Biochemist: The target is a nitroreductase family deazaflavin-dependent oxidoreductase from Nocardia.

Target sequence: MRAYRWSKGRVGGRLVGCPDARILLLDHVGAKSGVRRTSPLVYIEDGDMVAVAASKAGQPNHPAWFHNLTARPDTTIQLGPETRPVRARVASDAERERLWPKLVAVFPDFEFYQQQAGDRTIPVVILDRR

Starting minibinder: MAKSQTVRAERPFATIHFIVADADDNEYLVVIFPTDDGTLIPLVLDPLDDGDLPLDGDIEPADDPNVYRFTLYLEVDGELEPIALADVILDLQ

Predicted complex (target, then binder):
């Protein structure tokens, strides 16, 4: 994390083996601790939308950042050299139906993670520019 | 105190996965994103459903090209405390 953050994403940011996958850094604040945190996430762009998945590598519960953004949806992301203020929202069922296949297309690990997650439907979170 | 351990990573897809344990045997799934500039970006997953632990990780190469050193940190009172140390065995292409 620290090396990528200090580089400000100036070098690549694309996954080996998944050349279409790109990583953003999501800032969020611990809902209980109040501690500022940053999480790396695979993302897609769909028009003006930026979307990420709350996959937690297929674990049966949601990642901490999903809960933290529910509590404090206004935050900042880093996309390569850009720092962008955003507001998070959970994708509607219709939006998820459209976006999930696009996420899987760039990062096939998401399909495996959804299988591993059991009854948990992995949320798609949209990060709107504010 | 930090627990020292050796773990074997798995790479079923684009990411690298391994589990580290702290001194109380709590397990943390770590996901590594290998990027095209050679950077390894660690993501440490809190095992709890509503977890809010301020976790962080650092990964760096060891002398053996198939081994990396991973440090799991917890932020305590504004300072990073190492809570697990792992030699991570993985095969990169």

Structural biologist: Every structure and binding effect here comes from prediction, so each is a plausible estimate and none is a measurement.

Biochemist: What does D52Y do, in a binder loop?

Structural biologist: Predicted affinity falls sharply. Asp52 hydrogen-bonds to the target's Ser33 side chain and the backbone of Ala31, Lys32 and Ser33, whereas tyrosine merely leans on Lys32. A compact carboxylate probably suits this loop's backbone amides better than a bulky ring.

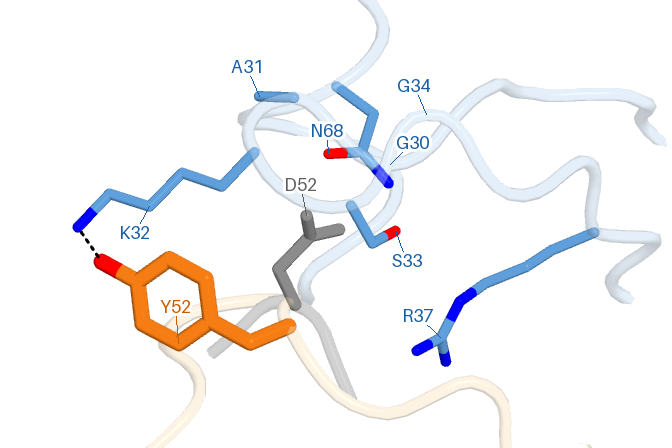
D52Y near the target's Ala31, Lys32 and Ser33, with the old side chain gray, the new one orange and target residues blue. In every panel, a dashed line is a polar contact in that particular model; a bond that most other predictions lack is treated as absent in the text.

Biochemist: And D36Y/L43I, in a loop and the fourth strand?

Structural biologist: That scores below the parent. Tyr36 keeps the backbone bond to the target's Arg14 and adds contact with Leu15 and Val16, while Ile43 still meets Pro40. Elsewhere, the binder's Asp52 loses its bond to Ala31, which may contribute, but neither mutation is isolated.

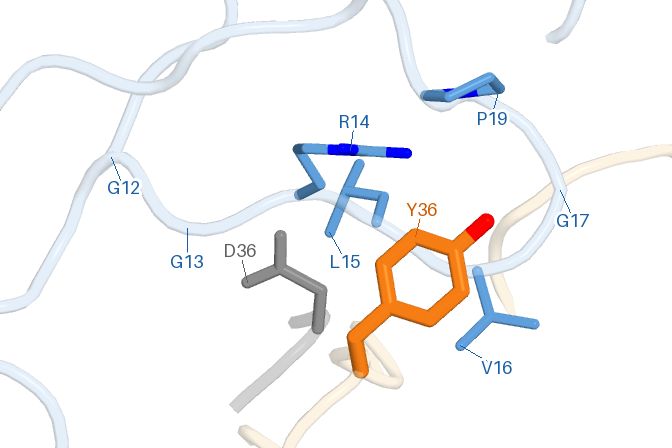
D36Y beside the target's Arg14, Leu15 and Val16.

Biochemist: What about I41E/V44E, both in the fourth strand?

Structural biologist: Predicted affinity rises, and this becomes the parent. Glu41 trades isoleucine's contact with the target's Pro40 for a salt bridge to Arg5. Glu44 reaches the target's Lys56, where valine had no stable partner. Acids plausibly suit these basic neighbours, though the pose also shifts, so the credit is hard to assign.

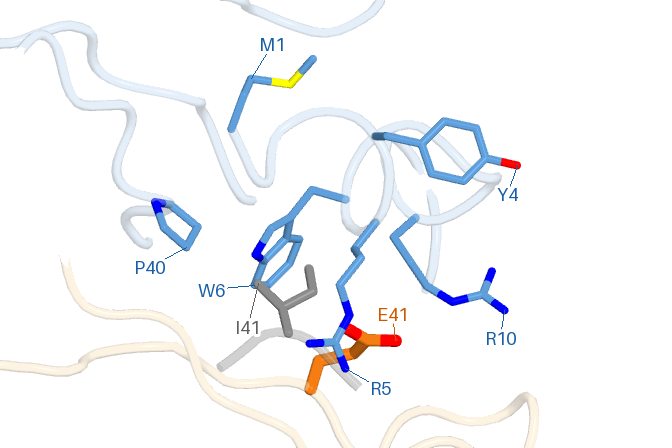
I41E with the target's Arg5 and Pro40.

Biochemist: How does L29T/L40A/L48F fare?

Structural biologist: It is predicted to be strongly deleterious, and no reliable binding arrangement emerges. In the parent, Leu29 rests against the target's Lys56 and Ala57, Leu40 grazes Arg5, and Leu48 meets Gln59 while its backbone bonds to Lys56 and Asn61. Disturbing that area may be costly, but there are no trustworthy new contacts to examine.

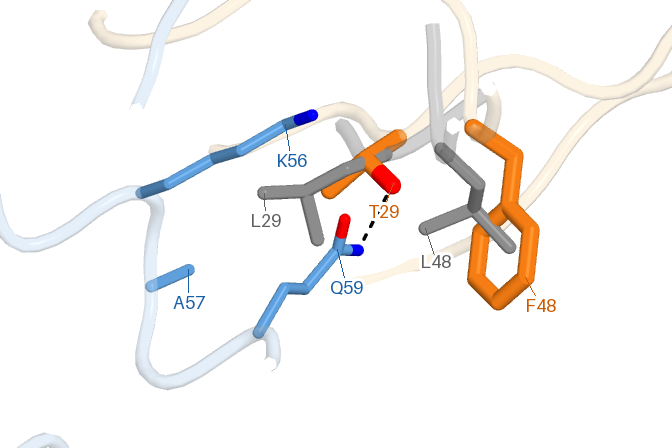
L48F and L29T near the target's Lys56, Ala57 and Gln59.

Biochemist: What happens with L43I/L48A/D52N?

Structural biologist: The modelled interface deteriorates badly. Ala48 loses leucine's hold on the target's Lys56, Asn61 and Gln59. Ile43 only brushes Met1 and Pro40, and Asn52 swaps firm contact with Gly30 for faint ones. Since even the backbone bonds at 48 vanish, leucine may help position that loop.

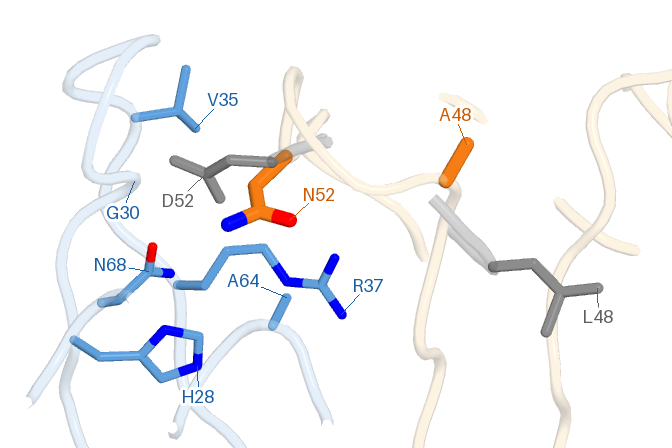
D52N and L48A, with the old binder laid onto the new pose, near the target's Gly30, Val35 and Arg37.

Biochemist: And F13L/A14M/L45Y, in an early loop and the fourth strand?

Structural biologist: That scores far below the parent. Leu13 loses phenylalanine's contact with the target's Cys18, although Met14 extends to Val16 and Gly17 and Tyr45 gains a backbone bond to Arg37. The binder's Asp46 also loses its salt bridge to Lys56, so the losses may outweigh the additions.

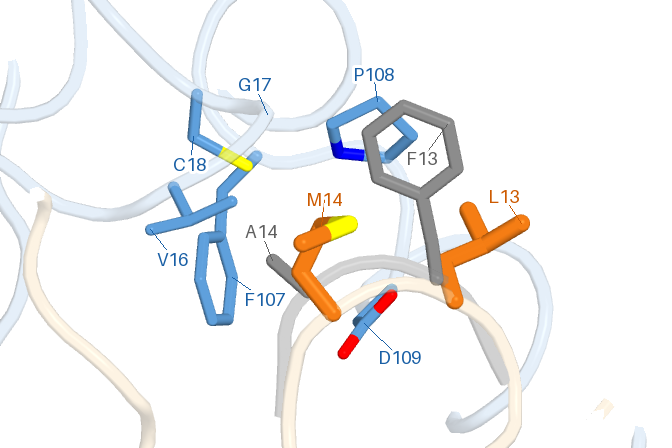
A14M and F13L beside the target's Cys18, Pro108 and Asp109.

Biochemist: What does H17T do, in the second strand?

Structural biologist: It is predicted to be neutral, so the parent stays. Histidine only skims the target's Ala57, Phe112 and Tyr113, and threonine skims Ala57 and Tyr113. There is apparently little to lose here.

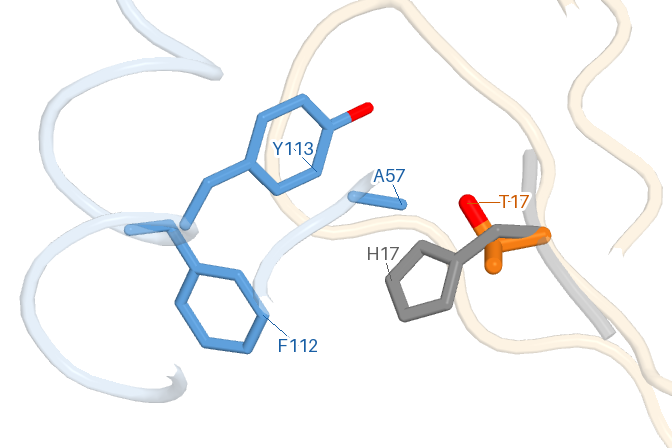
H17T facing the target's Ala57, Phe112 and Tyr113.

Biochemist: How about F13S/D37N, both in loops?

Structural biologist: Predicted affinity falls. Ser13 adds a hydrogen bond to the target's Asp109 but gives up the ring's contact with Cys18 and Pro108. Neutral Asn37 loses aspartate's salt bridge to the target's Arg10. Either loss could be responsible.

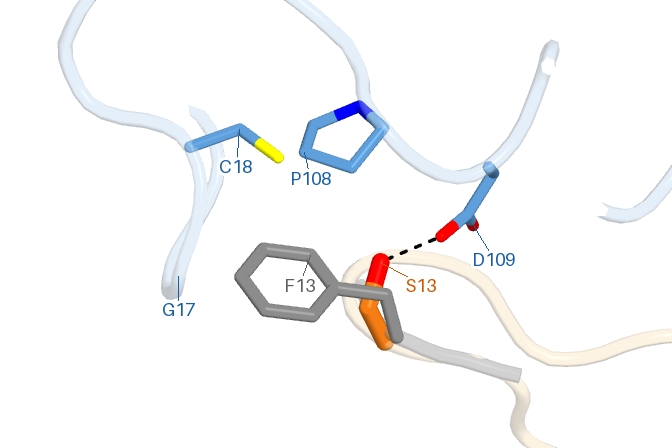
F13S near the target's Cys18, Pro108 and Asp109.

Biochemist: And E10L/F33W, in a loop and the third strand?

Structural biologist: The modelled interface is about as good as before, and the parent is kept. Leu10 drops glutamate's faint contact with the target's Phe112. Trp33 retains Leu15 and exchanges Trp6 for Ala21, Ile23 and Val42, so this hydrophobic patch seems to accept a larger ring. Lost contacts at binder positions 13 to 15 may offset any gain.

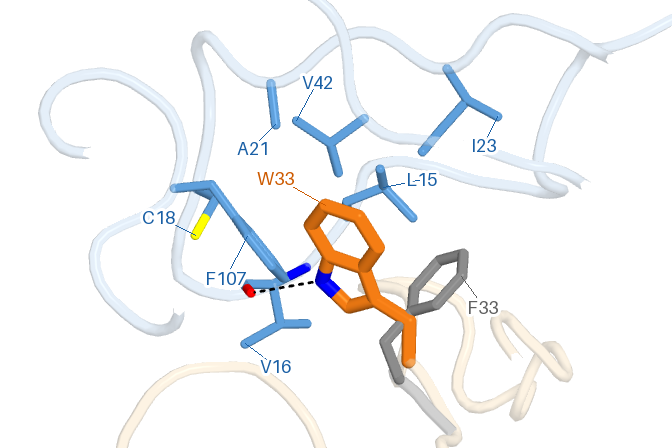
F33W among the target's Leu15, Ala21, Ile23 and Val42.

Biochemist: What about P12A, in the early loop?

Structural biologist: It is predicted to be beneficial and is carried forward. Proline meets only the target's Phe112, while alanine also nestles against Asp109 and Tyr113, and the binder's Phe13 gains contact with Asp109. Removing proline's rigid ring probably lets the loop settle closer to this helix.

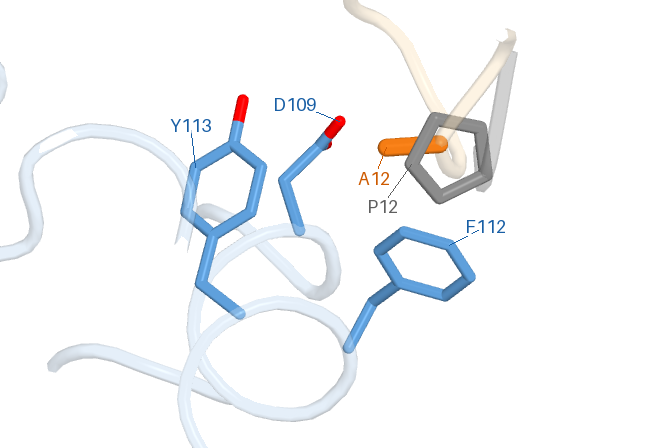
P12A against the target's Asp109, Phe112 and Tyr113.

Biochemist: How does D50N/D52M compare, in one loop?

Structural biologist: It scores below the parent. Asn50 exchanges a hydrogen bond to the target's Asn61 for bonds to Lys56, His62 and Ala64. Met52 lies against His28, Gly30, Val35 and Arg37, but loses aspartate's bonds to the backbone of Ala31 through Ser33. The binder's Asp46 also loses its salt bridge to Lys56, and the new contacts apparently fail to compensate.

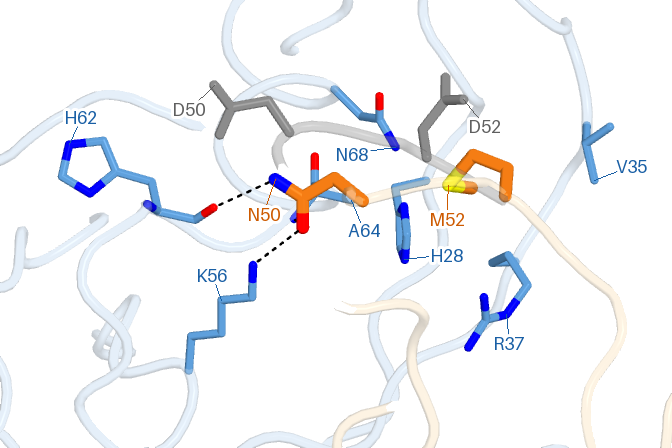
D52M and D50N near the target's Val35, Arg37, Lys56 and Ala64.

Biochemist: And D49P/D50E/D52H, in the same loop?

Structural biologist: Predicted affinity falls steeply. Pro49 keeps a backbone bond to the target's Lys56, but both it and Glu50 lose hydrogen bonds to Asn61. His52 bonds to Val35 and Asn68 instead of Ala31 through Ser33, and the binder's Asp46 switches its salt bridge from Lys56 to Arg37. Together they seem to rearrange a closely fitted loop.

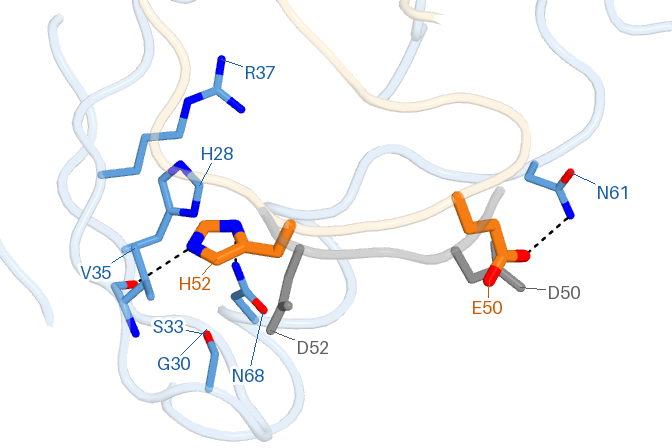
D52H and D50E near the target's Val35, Asn61 and Asn68.

Biochemist: What does A12V/A14K do?

Structural biologist: The modelled interface deteriorates. Val12 loses the target's Tyr113, and Lys14 touches Gly17 in place of Cys18. Binder positions 13 to 15 lose their backbone bonds to Asp109, suggesting that one or both larger side chains displace the loop.

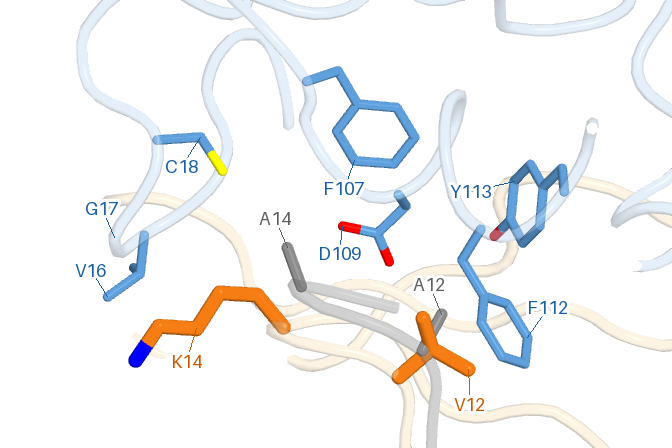
A14K and A12V near the target's Gly17, Asp109 and Tyr113.

Biochemist: And A12M/E44L?

Structural biologist: Predicted affinity is essentially unchanged, so the parent remains. Met12 keeps the target's Phe112 and Tyr113 but loses Asp109, while Leu44 rests on Lys56, which glutamate only grazes in this parent. Unless the effects cancel, position 12 tolerates a longer side chain and 44 needs no charge.

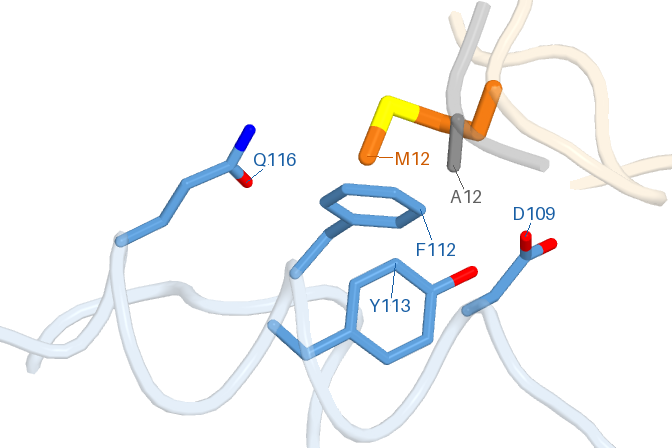
A12M beside the target's Asp109, Phe112 and Tyr113.

Biochemist: What happens with F13E/D46N?

Structural biologist: The pair is predicted to be highly deleterious. Glu13 loses the target's Cys18 and puts a negative charge near Asp109. Asn46 keeps the hydrogen bond to the target's Ala64 backbone but cannot form aspartate's salt bridge to Lys56. Both changes look electrostatically unfavorable, though their shares are unknown.

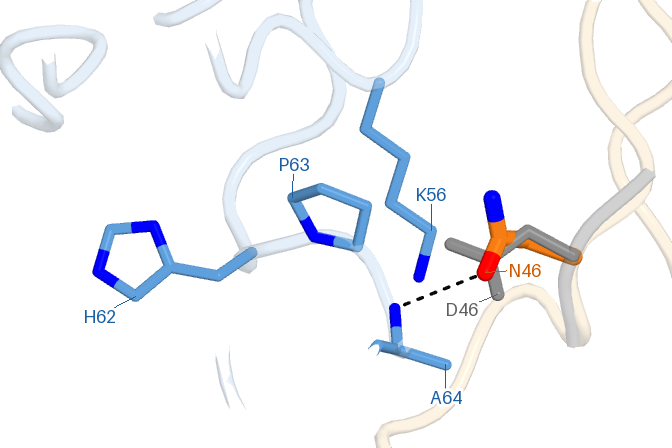
D46N with the target's Lys56, Pro63 and Ala64.

Biochemist: How about I16W/P34R/D56E, each in a different strand?

Structural biologist: The modelled interface improves, and all three are kept. Position 16 has no stable target contact before or after, Arg34 preserves proline's backbone bond and contact with the target's Val16, and Glu56 loses aspartate's contact with Arg2. The binder's His17 gains Phe112, and its Phe33 trades Trp6 for Ile23, but the contacts offer no clear explanation.

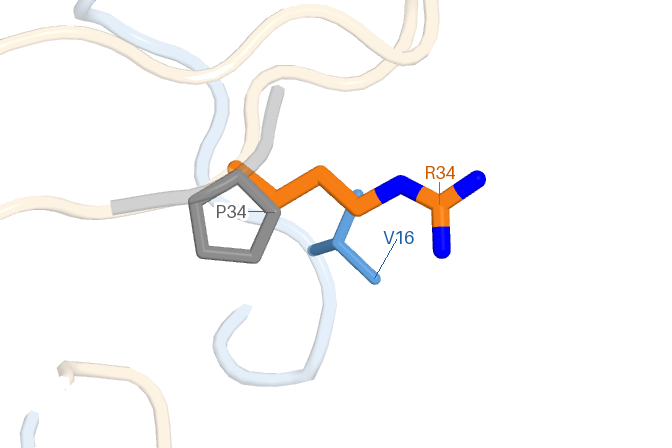
P34R next to the target's Val16.

Biochemist: Which design is best overall?

Structural biologist: That last variant, carrying P12A/I16W/P34R/I41E/V44E/D56E. It scores far above the starting design, and its interface is predicted with confidence.

Final sequence: MAKSQTVRAERAFATWHFIVADADDNEYLVVIFRTDDGTLEPLELDPLDDGDLPLEGDIEPADDPNVYRFTLYLEVDGELEPIALADVILDLQ

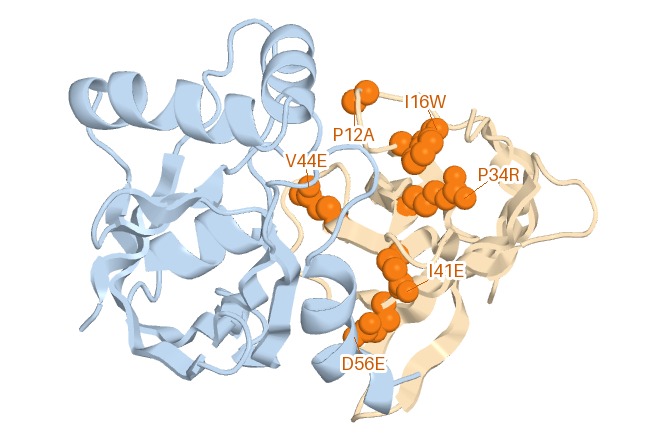
The whole final complex, with the target pale blue, the binder pale orange and side chains that differ from the start as orange spheres.

Biochemist: So what does this target want from a binder?

Structural biologist: The predictions favor a loop lying close against the target's Asp109, Phe112 and Tyr113. That means alanine rather than proline at binder position 12, an aromatic Phe13 against Cys18 and Pro108, a small Ala14, and Thr15 hydrogen-bonding to Asp109 and Tyr113. They also favor a large aromatic at 33 against the target's Leu15 and Ile23, with the backbone of binder positions 34 and 36 pairing with Val16 and Arg14.

Along the target's basic surface, they favor Asp46 for the salt bridge to Lys56, Leu48 and Asp49 for backbone bonds to Lys56 and Asn61, Asp50 for Asn61, and a short, acidic Asp52 against the backbone of Ala31 and Lys32.

Avoid bulk at binder position 52, where tyrosine alone sharply lowers predicted affinity. Be wary of replacing Phe13, Ala14, Asp46, Leu48 or Asp50: every variant that does so scores below its parent, though always alongside other mutations. Extra contacts seldom seem to repay the loss of existing hydrogen bonds and salt bridges.